# Substitutions in a minibinder against a bacterial STAS domain

A tryptophan stood out among the alanines, valines and lysines of a mostly helical site on the target, a bacterial STAS domain-containing protein. All structures and binding outcomes described here were computed, and none was measured experimentally.

Target sequence: MTLSGELQAPQVNDLWQGRAEWWQDDQLELSGVATLDSAGLALLVKWAKAVLARGATPLLVGASSDFYTLANLYGVAGLFQSTPLTTEDA

Starting binder, 75 residues: SSYKEMAEELKQKMIKKYGKDHVQFILILASDMPKMSDEEVEKFIEDFLKLGIPMSEELKKDLREYVKLMKKANQ

A model of the two together, with the target as the first chain:
């Protein structure tokens, strides 16, 4: 699913209401997202947790440096990178 | 109605204490908590801390009160 335009507080309700279109996707394309705030980030955190809970790996494609700066500020960037390196060497 | 007004007043106080962006972030993450038992609410707060989301004891107390008010507003 591709998200575009603004991903900020005014848009979060519409995206939440329409989540059937994108919530089950393990990958979201964000190259068209021009702006993002903490509300948009919170929505993406909820999505990423749902992907992890179903045993898949959430993947963001085309996310901006502004996204990663905000995700790091809120301590949640690890959800949007690859699966944690938890494979143990025996 | 007064519970909904009390919840909104608490939200504004939280914004002054913790910042608009942080409160917005926390409350969106916690949007389902009013539908949860008190035990489930505490588990959700613990999960926020495990993610690394910064939550002071004061913020946790305010969040719990906000959720209680919203539960009462929905009755």
């Amino acid at each position: 699913m591709t998200l575009s335009g603004e991903l900020q507080a005014p848009q979060v309700n519409d995206l939440w209401q329409g989540r059937a279109e994108w919530w089950q996707d393990d990958q979201l394309e964000l190259s068209g997202v021009a702006t993002l705030d903490s509300a948009g980030l919170a929505l993406l955190v909820k999505w990423a947790k749902a992907v992890l809970a179903r045993g898949a790996t959430p993947l963001l494609v085309g996310a901006s440096s502004d996204f990663y700066t905000l995700a790091n500020l809120y301590g949640v960037a690890g959800l949007f990178q690859s699966t944690p390196l938890t494979t143990e060497d025996a | 109605s007064s519970y909904k007004e009390m919840a909104e007043e608490l939200k504004q106080k939280m914004i002054k204490k913790y910042g608009k962006d942080h409160v917005q972030f926390i409350l969106i993450l916690a949007s389902d908590m009013p539908k949860m038992s008190d035990e489930e609410v505490e588990k959700f707060i613990e999960d926020f801390l495990k993610l690394g989301i910064p939550m002071s004891e004061e913020l946790k107390k305010d969040l719990r009160e906000y959720v209680k008010l919203m539960k009462k507003a929905n009755q």

The starting binder laid its second helix across the site, with Phe25, Ile28 and Leu29 gathered around target Ala42 and with Asp32 salt-bridged to target Lys46. Its third helix and the following loop reached target Leu79 and Val76. Each mutant was made from the baseline, meaning the best design so far, and compared with it.

1. Binder isoleucine 28, which rested on target Ala39 and Ala42, was changed to tyrosine. The mutant was predicted to bind better and became the baseline. Tyr28 kept Ala39, reached target Ala9 and Val12, and hydrogen-bonded to Asn13. A long ring with a polar tip probably suited this hydrophobic patch with its polar rim.

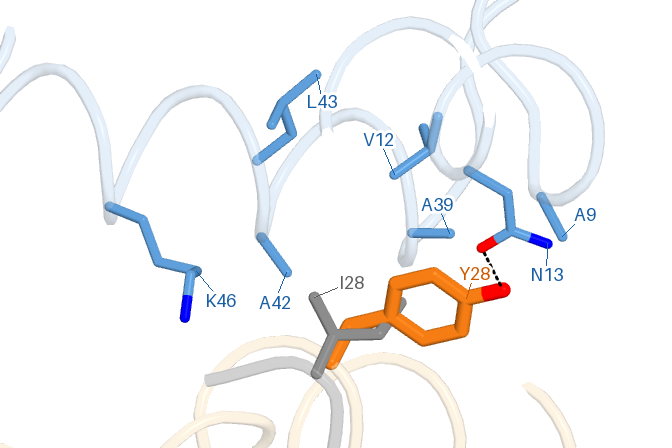
Isoleucine 28 to tyrosine near target Val12, Asn13 and Ala39, with the old side chain gray, the new one orange and target residues blue. In every panel, a dashed line is a polar contact in that particular model; the discussion ignores those that don't recur across predictions.

2. Binder leucine 29, seated against target Ala42 and Val45, became arginine. The substitution was computed to be highly unfavorable, and no reliable pose emerged. Placing a long, charged side chain on that nonpolar surface was the likely cost.

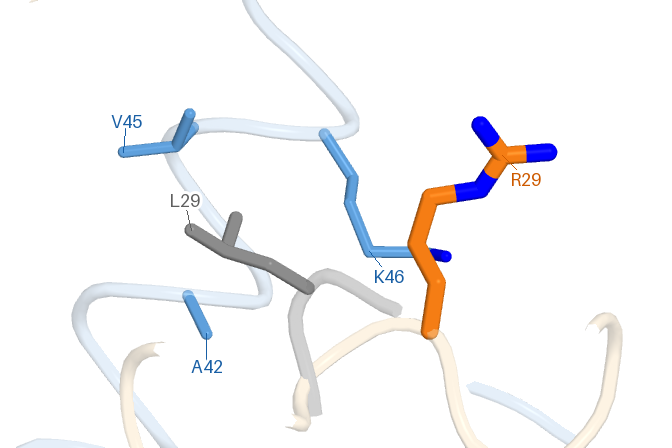
Leucine 29 to arginine, overlaid on the earlier pose, with target Ala42, Val45 and Lys46.

3. Changing binder tyrosine 28 to histidine replaced the ring that touched target Ala9, Val12 and Ala39 and bonded to Asn13. Predicted binding was far worse, and the binder could not be placed with confidence. Histidine can form hydrogen bonds, but it may have been too short and polar for this patch.

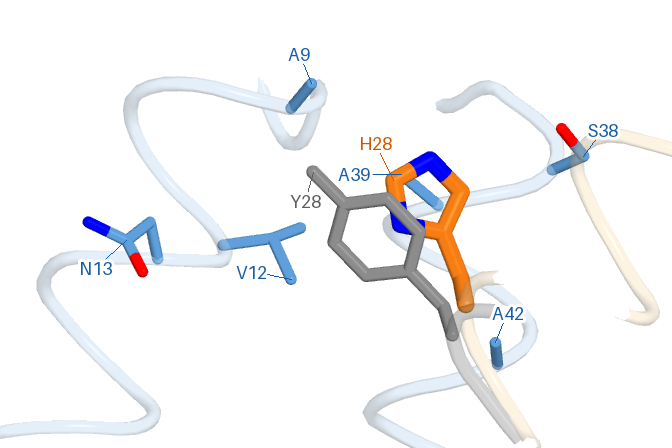
Tyrosine 28 to histidine beside target Ala9, Val12 and Asn13.

4. Binder tyrosine 28, with those same contacts, was changed to leucine. This was predicted to weaken binding greatly, and the pose was uncertain. Leucine lacks both the reach and the hydroxyl of tyrosine, which suggested that hydrophobicity alone was insufficient.

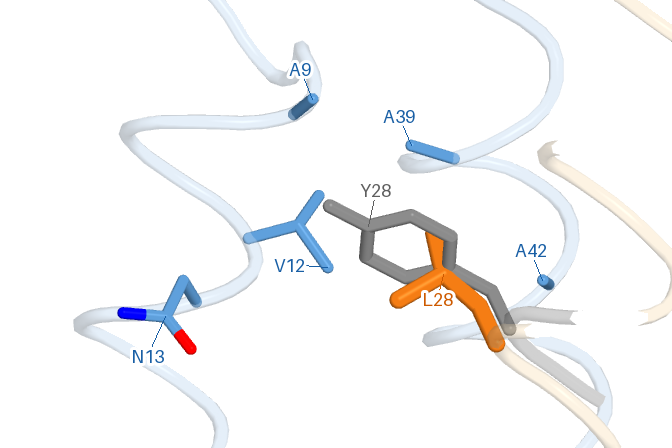
Tyrosine 28 to leucine with target Val12, Asn13 and Ala39.

5. Substituting binder tyrosine 28 to phenylalanine removed only the hydroxyl, the group suited to bonding with target Asn13. The change was predicted to be severely damaging. There was no dependable pose to inspect, but so small a chemical difference pointed to the hydroxyl as important.

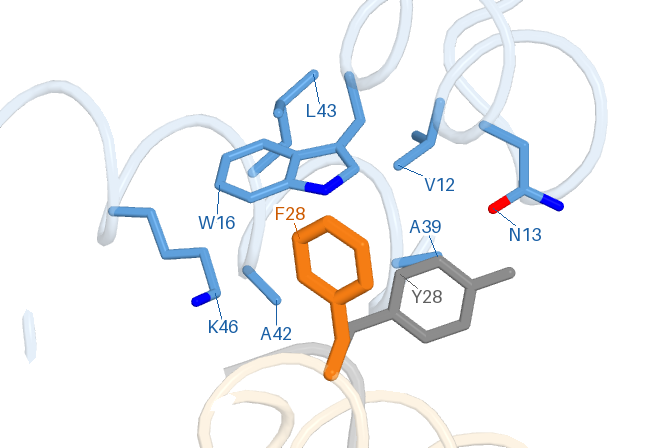
Tyrosine 28 to phenylalanine among target Val12, Asn13 and Trp16.

6. Binder leucine 29, in contact with target Ala42 and Val45, was changed to tyrosine. The mutant was predicted to bind worse. Its placement was unresolved, although the ring was plausibly too bulky for the space that leucine filled.

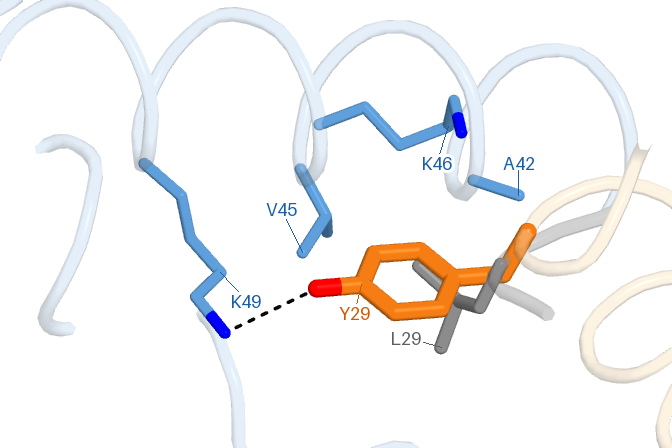
Leucine 29 to tyrosine near target Ala42, Val45 and Lys49.

7. In the binder's third helix, phenylalanine 44 had no consistent target contact and was changed to aspartate. The modelled interface improved, and the substitution was kept. Asp44 formed a salt bridge with target Lys49. Binder Asp47 also settled against Lys49, Asp32 met target Trp16, and Leu29 gained a backbone hydrogen bond to target Lys46. Exchanging a large hydrophobic ring for a small polar group near a lysine may have mattered as much as the charge.

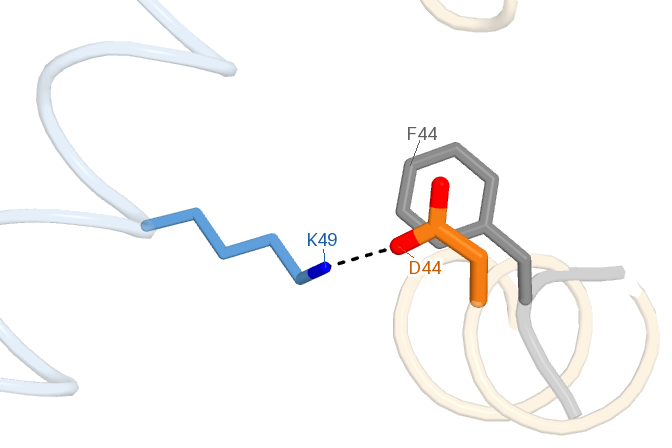
Phenylalanine 44 to aspartate with target Lys49.

8. Binder leucine 29, which now bonded through the backbone to target Lys46 as well as touching Ala42 and Val45, became phenylalanine. This was computed to be strongly unfavorable and gave no trustworthy pose. The side chain was still hydrophobic, so size or shape was the probable problem.

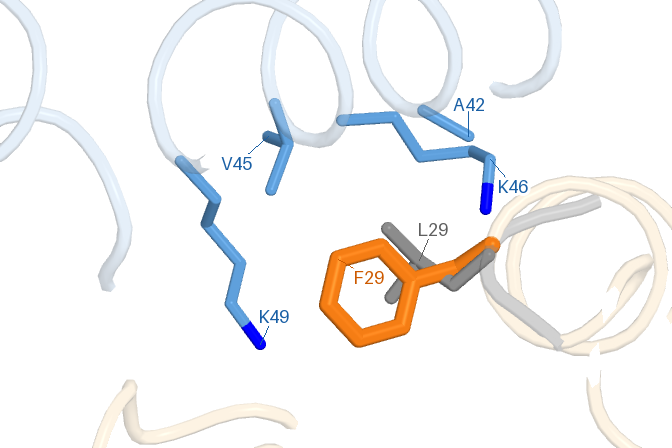
Leucine 29 to phenylalanine beside target Ala42, Val45 and Lys46.

9. Binder phenylalanine 48, which only grazed target Lys49, was changed to valine. The modelled interface deteriorated. Valine made similarly slight contact, and although binder Leu51 gained contact with Lys49, Asp47 lost both its packing and its salt bridge there. The ring may have helped position its neighbors along the third helix.

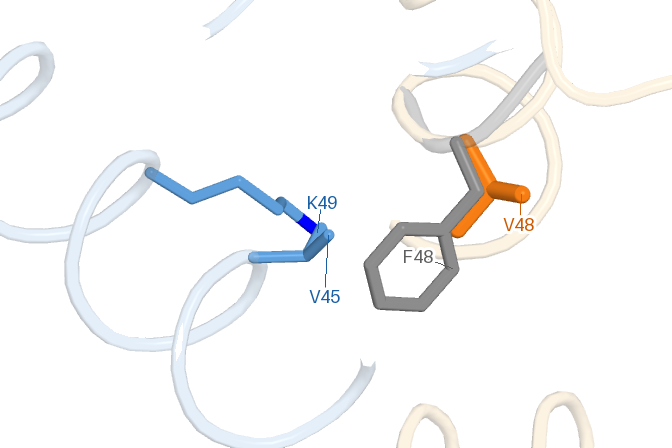
Phenylalanine 48 to valine near target Val45 and Lys49.

10. Binder phenylalanine 25, nestled among target Ser38, Leu41, Ala42, Val45 and Tyr74, was changed to isoleucine. The mutant was predicted to bind far worse and lacked a credible pose. A smaller, branched side chain presumably could not fill the hollow that the ring had occupied.

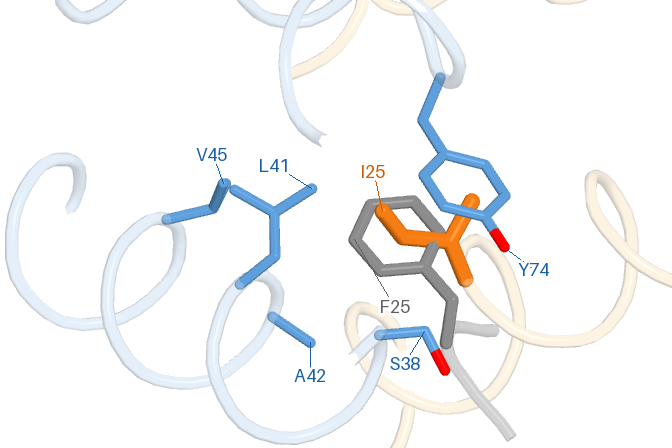
Phenylalanine 25 to isoleucine among target Leu41, Val45 and Tyr74.

11. Binder proline 54, a loop residue lying against target Tyr74, was changed to lysine. The substitution was predicted to be advantageous and joined the baseline. Lys54 merely brushed target Leu73 and Tyr74, but binder Phe48 now lay against target Val45 and Lys49, and Leu51 also reached Lys49. The benefit was probably indirect, with a more flexible loop letting the third helix settle.

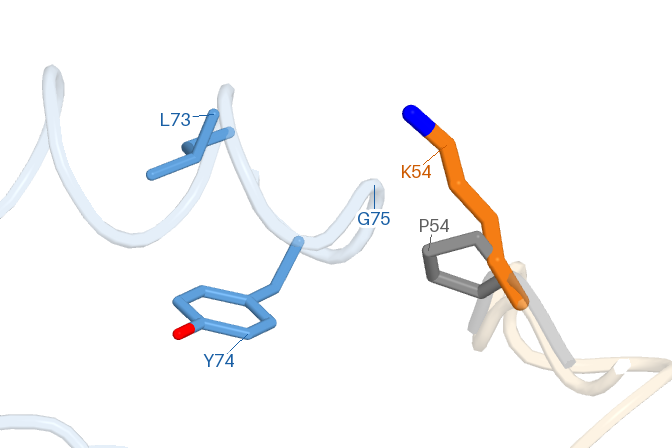
Proline 54 to lysine beside target Leu73, Tyr74 and Gly75.

12. Binder aspartate 21, linked to target Ser38 by a backbone hydrogen bond, became histidine. The modelled interface deteriorated sharply. His21 made a backbone hydrogen bond to target Tyr74 instead, and binder Gln24 lost its bond to target Asp37. Aspartate often stabilizes the start of a helix, and the larger ring may have disturbed the polar contacts at this end.

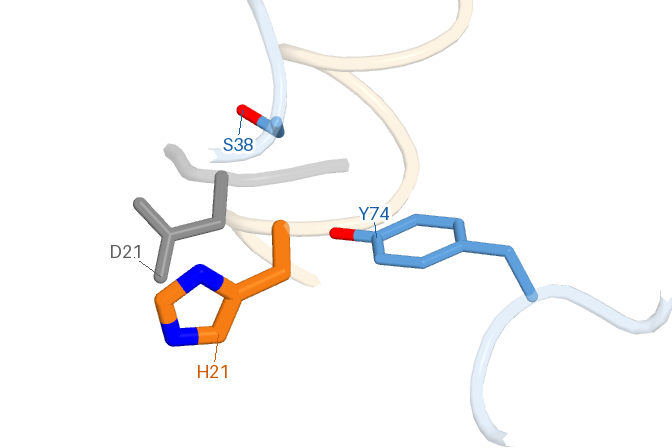
Aspartate 21 to histidine with target Ser38 and Tyr74.

13. Binder tyrosine 28, still on target Ala9, Val12 and Ala39 and bonded to Asn13, was changed to phenylalanine in the updated baseline. This was predicted to weaken binding. The ring kept Val12 but otherwise shifted to target Trp16, Ala42, Leu43 and Lys46. That packing apparently did not compensate for losing the hydroxyl's link to Asn13.

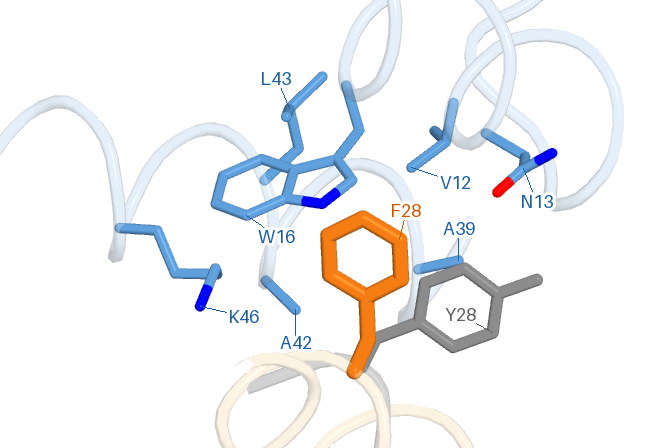
Tyrosine 28 to phenylalanine near target Asn13, Trp16 and Leu43.

14. Binder serine 31, which scarcely reached target Trp16 and Lys46, was changed to methionine. The substitution was computed to be favorable and was carried forward. Met31 lay against Trp16, whose broad indole ring likely suited a longer, nonpolar partner.

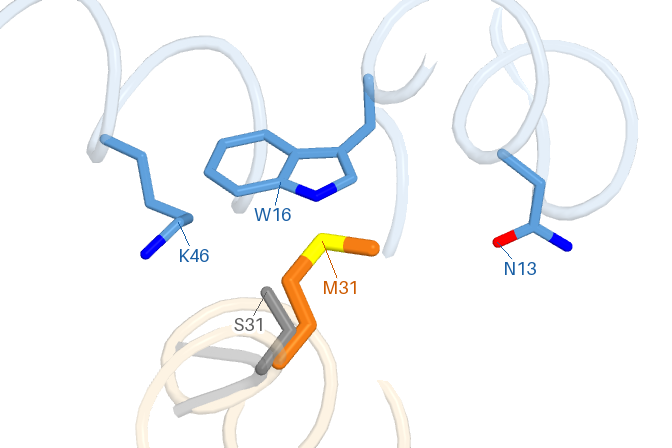
Serine 31 to methionine with target Asn13, Trp16 and Lys46.

15. Binder aspartate 44, salt-bridged to target Lys49, became threonine. The change was predicted to be tolerated, with binding about the same, and the baseline kept aspartate. Thr44 made no lasting target contact, and binder Phe48 lost touch with target Val45. The salt bridge therefore seemed dispensable here, and the earlier gain may have come largely from removing phenylalanine.

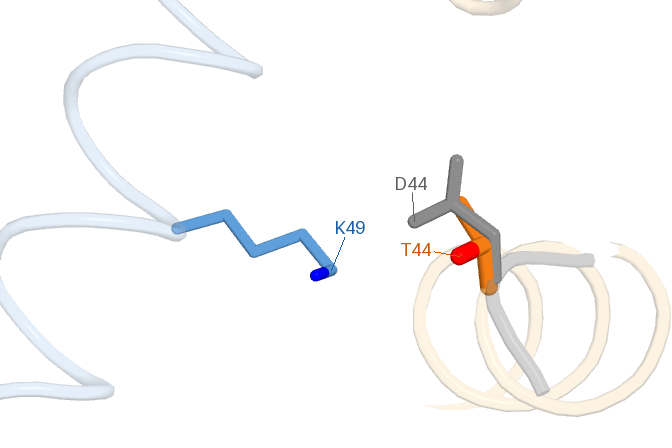
Aspartate 44 to threonine beside target Lys49.

16. Changing binder phenylalanine 25 to aspartate replaced the ring that contacted target Ser38, Leu41, Ala42, Val45 and Tyr74. This was predicted to be very damaging, and no convincing complex resulted. A short carboxylate would probably have left the hollow underfilled while burying a charge among nonpolar groups.

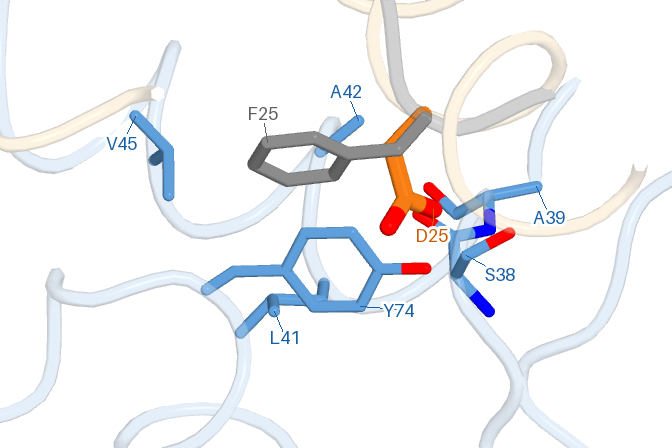
Phenylalanine 25 to aspartate, overlaid on the earlier pose, with target Leu41, Val45 and Tyr74.

17. Binder leucine 29, on target Ala42 and Val45, was changed to phenylalanine, now with Lys54 and Met31 present in the binder. The mutant was predicted to bind much worse. Phe29 touched target Val45 and Lys46 and retained the backbone bond to Lys46, but it left Ala42. Binder Phe48 also lost target Val45 and Lys49, suggesting that the two rings competed for room.

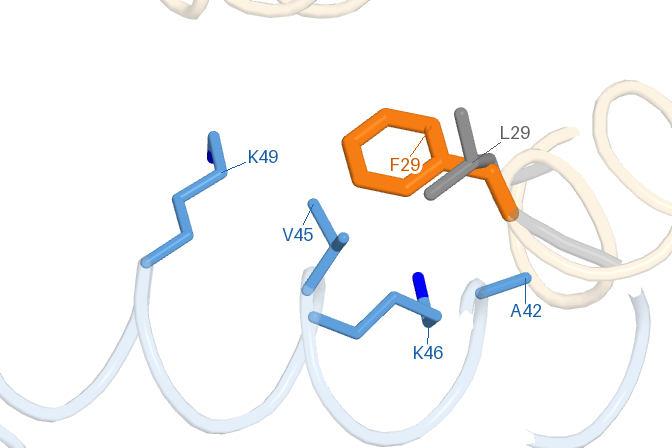
Leucine 29 to phenylalanine among target Ala42, Val45, Lys46 and Lys49.

18. Binder leucine 29, with the same contacts, was changed to tyrosine in this baseline. The result was computed to be highly unfavorable. Tyr29 made the contacts that phenylalanine had made and added a hydrogen bond to target Lys49. However, binder Phe48 again lost its packing, and binder His22 came away from target Tyr74. Crowding seemed to outweigh the new bond.

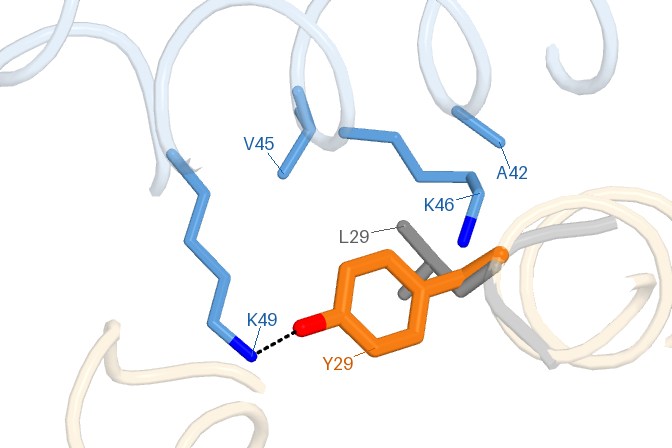
Leucine 29 to tyrosine with target Val45, Lys46 and Lys49.

19. Binder methionine 31, resting on target Trp16, was changed to isoleucine. Predicted binding was essentially unchanged, and methionine stayed. Ile31 touched both Trp16 and target Lys46, so either hydrophobic side chain appeared able to cover the tryptophan.

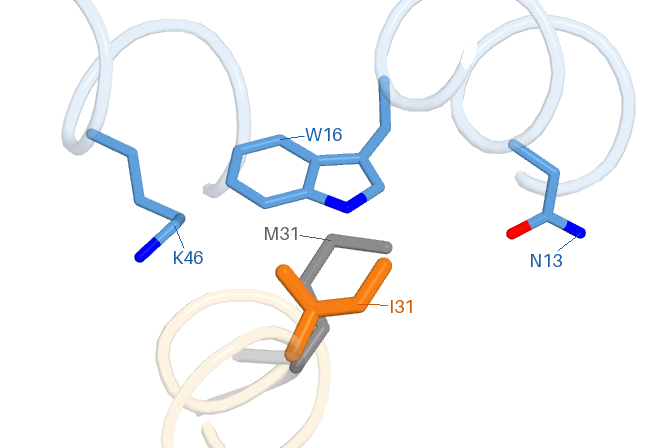
Methionine 31 to isoleucine near target Trp16 and Lys46.

The best design was mutant 14, which combined isoleucine 28 to tyrosine, phenylalanine 44 to aspartate, proline 54 to lysine and serine 31 to methionine. It was predicted to bind far better than the start, and its interface was modelled with confidence.

Final sequence: SSYKEMAEELKQKMIKKYGKDHVQFILYLAMDMPKMSDEEVEKDIEDFLKLGIKMSEELKKDLREYVKLMKKANQ

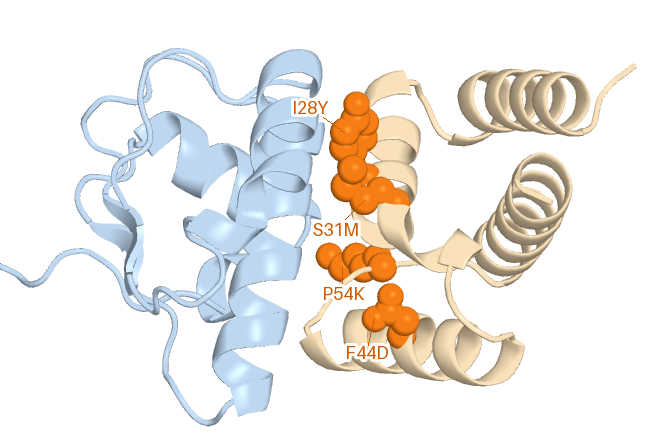
The final complex, with the target pale blue, the binder pale orange and the side chains that differ from the start as orange spheres.

The predictions favored a binder whose second helix carried a closely fitted hydrophobic core. Position 25 called for phenylalanine in the hollow by target Leu41, Val45 and Tyr74, and position 29 for leucine over target Ala42 and Val45. Position 28 did best with tyrosine, which combined packing with a hydrogen bond to target Asn13. At position 31, either methionine or isoleucine suited target Trp16.

Around that core, the favored design kept binder Asp21 and Gln24 by target Ser38, and paired binder Asp32 and Asp47 with target Lys46 and Lys49, although of these only Asp21 was varied. The predictions also preferred a small polar residue at binder position 44, phenylalanine over valine at 48, and lysine over proline at 54. They disfavored histidine at 21, smaller or charged side chains at 25, loss of the tyrosine hydroxyl at 28, and arginine or aromatic rings at 29, even when the replacement made new contacts of its own.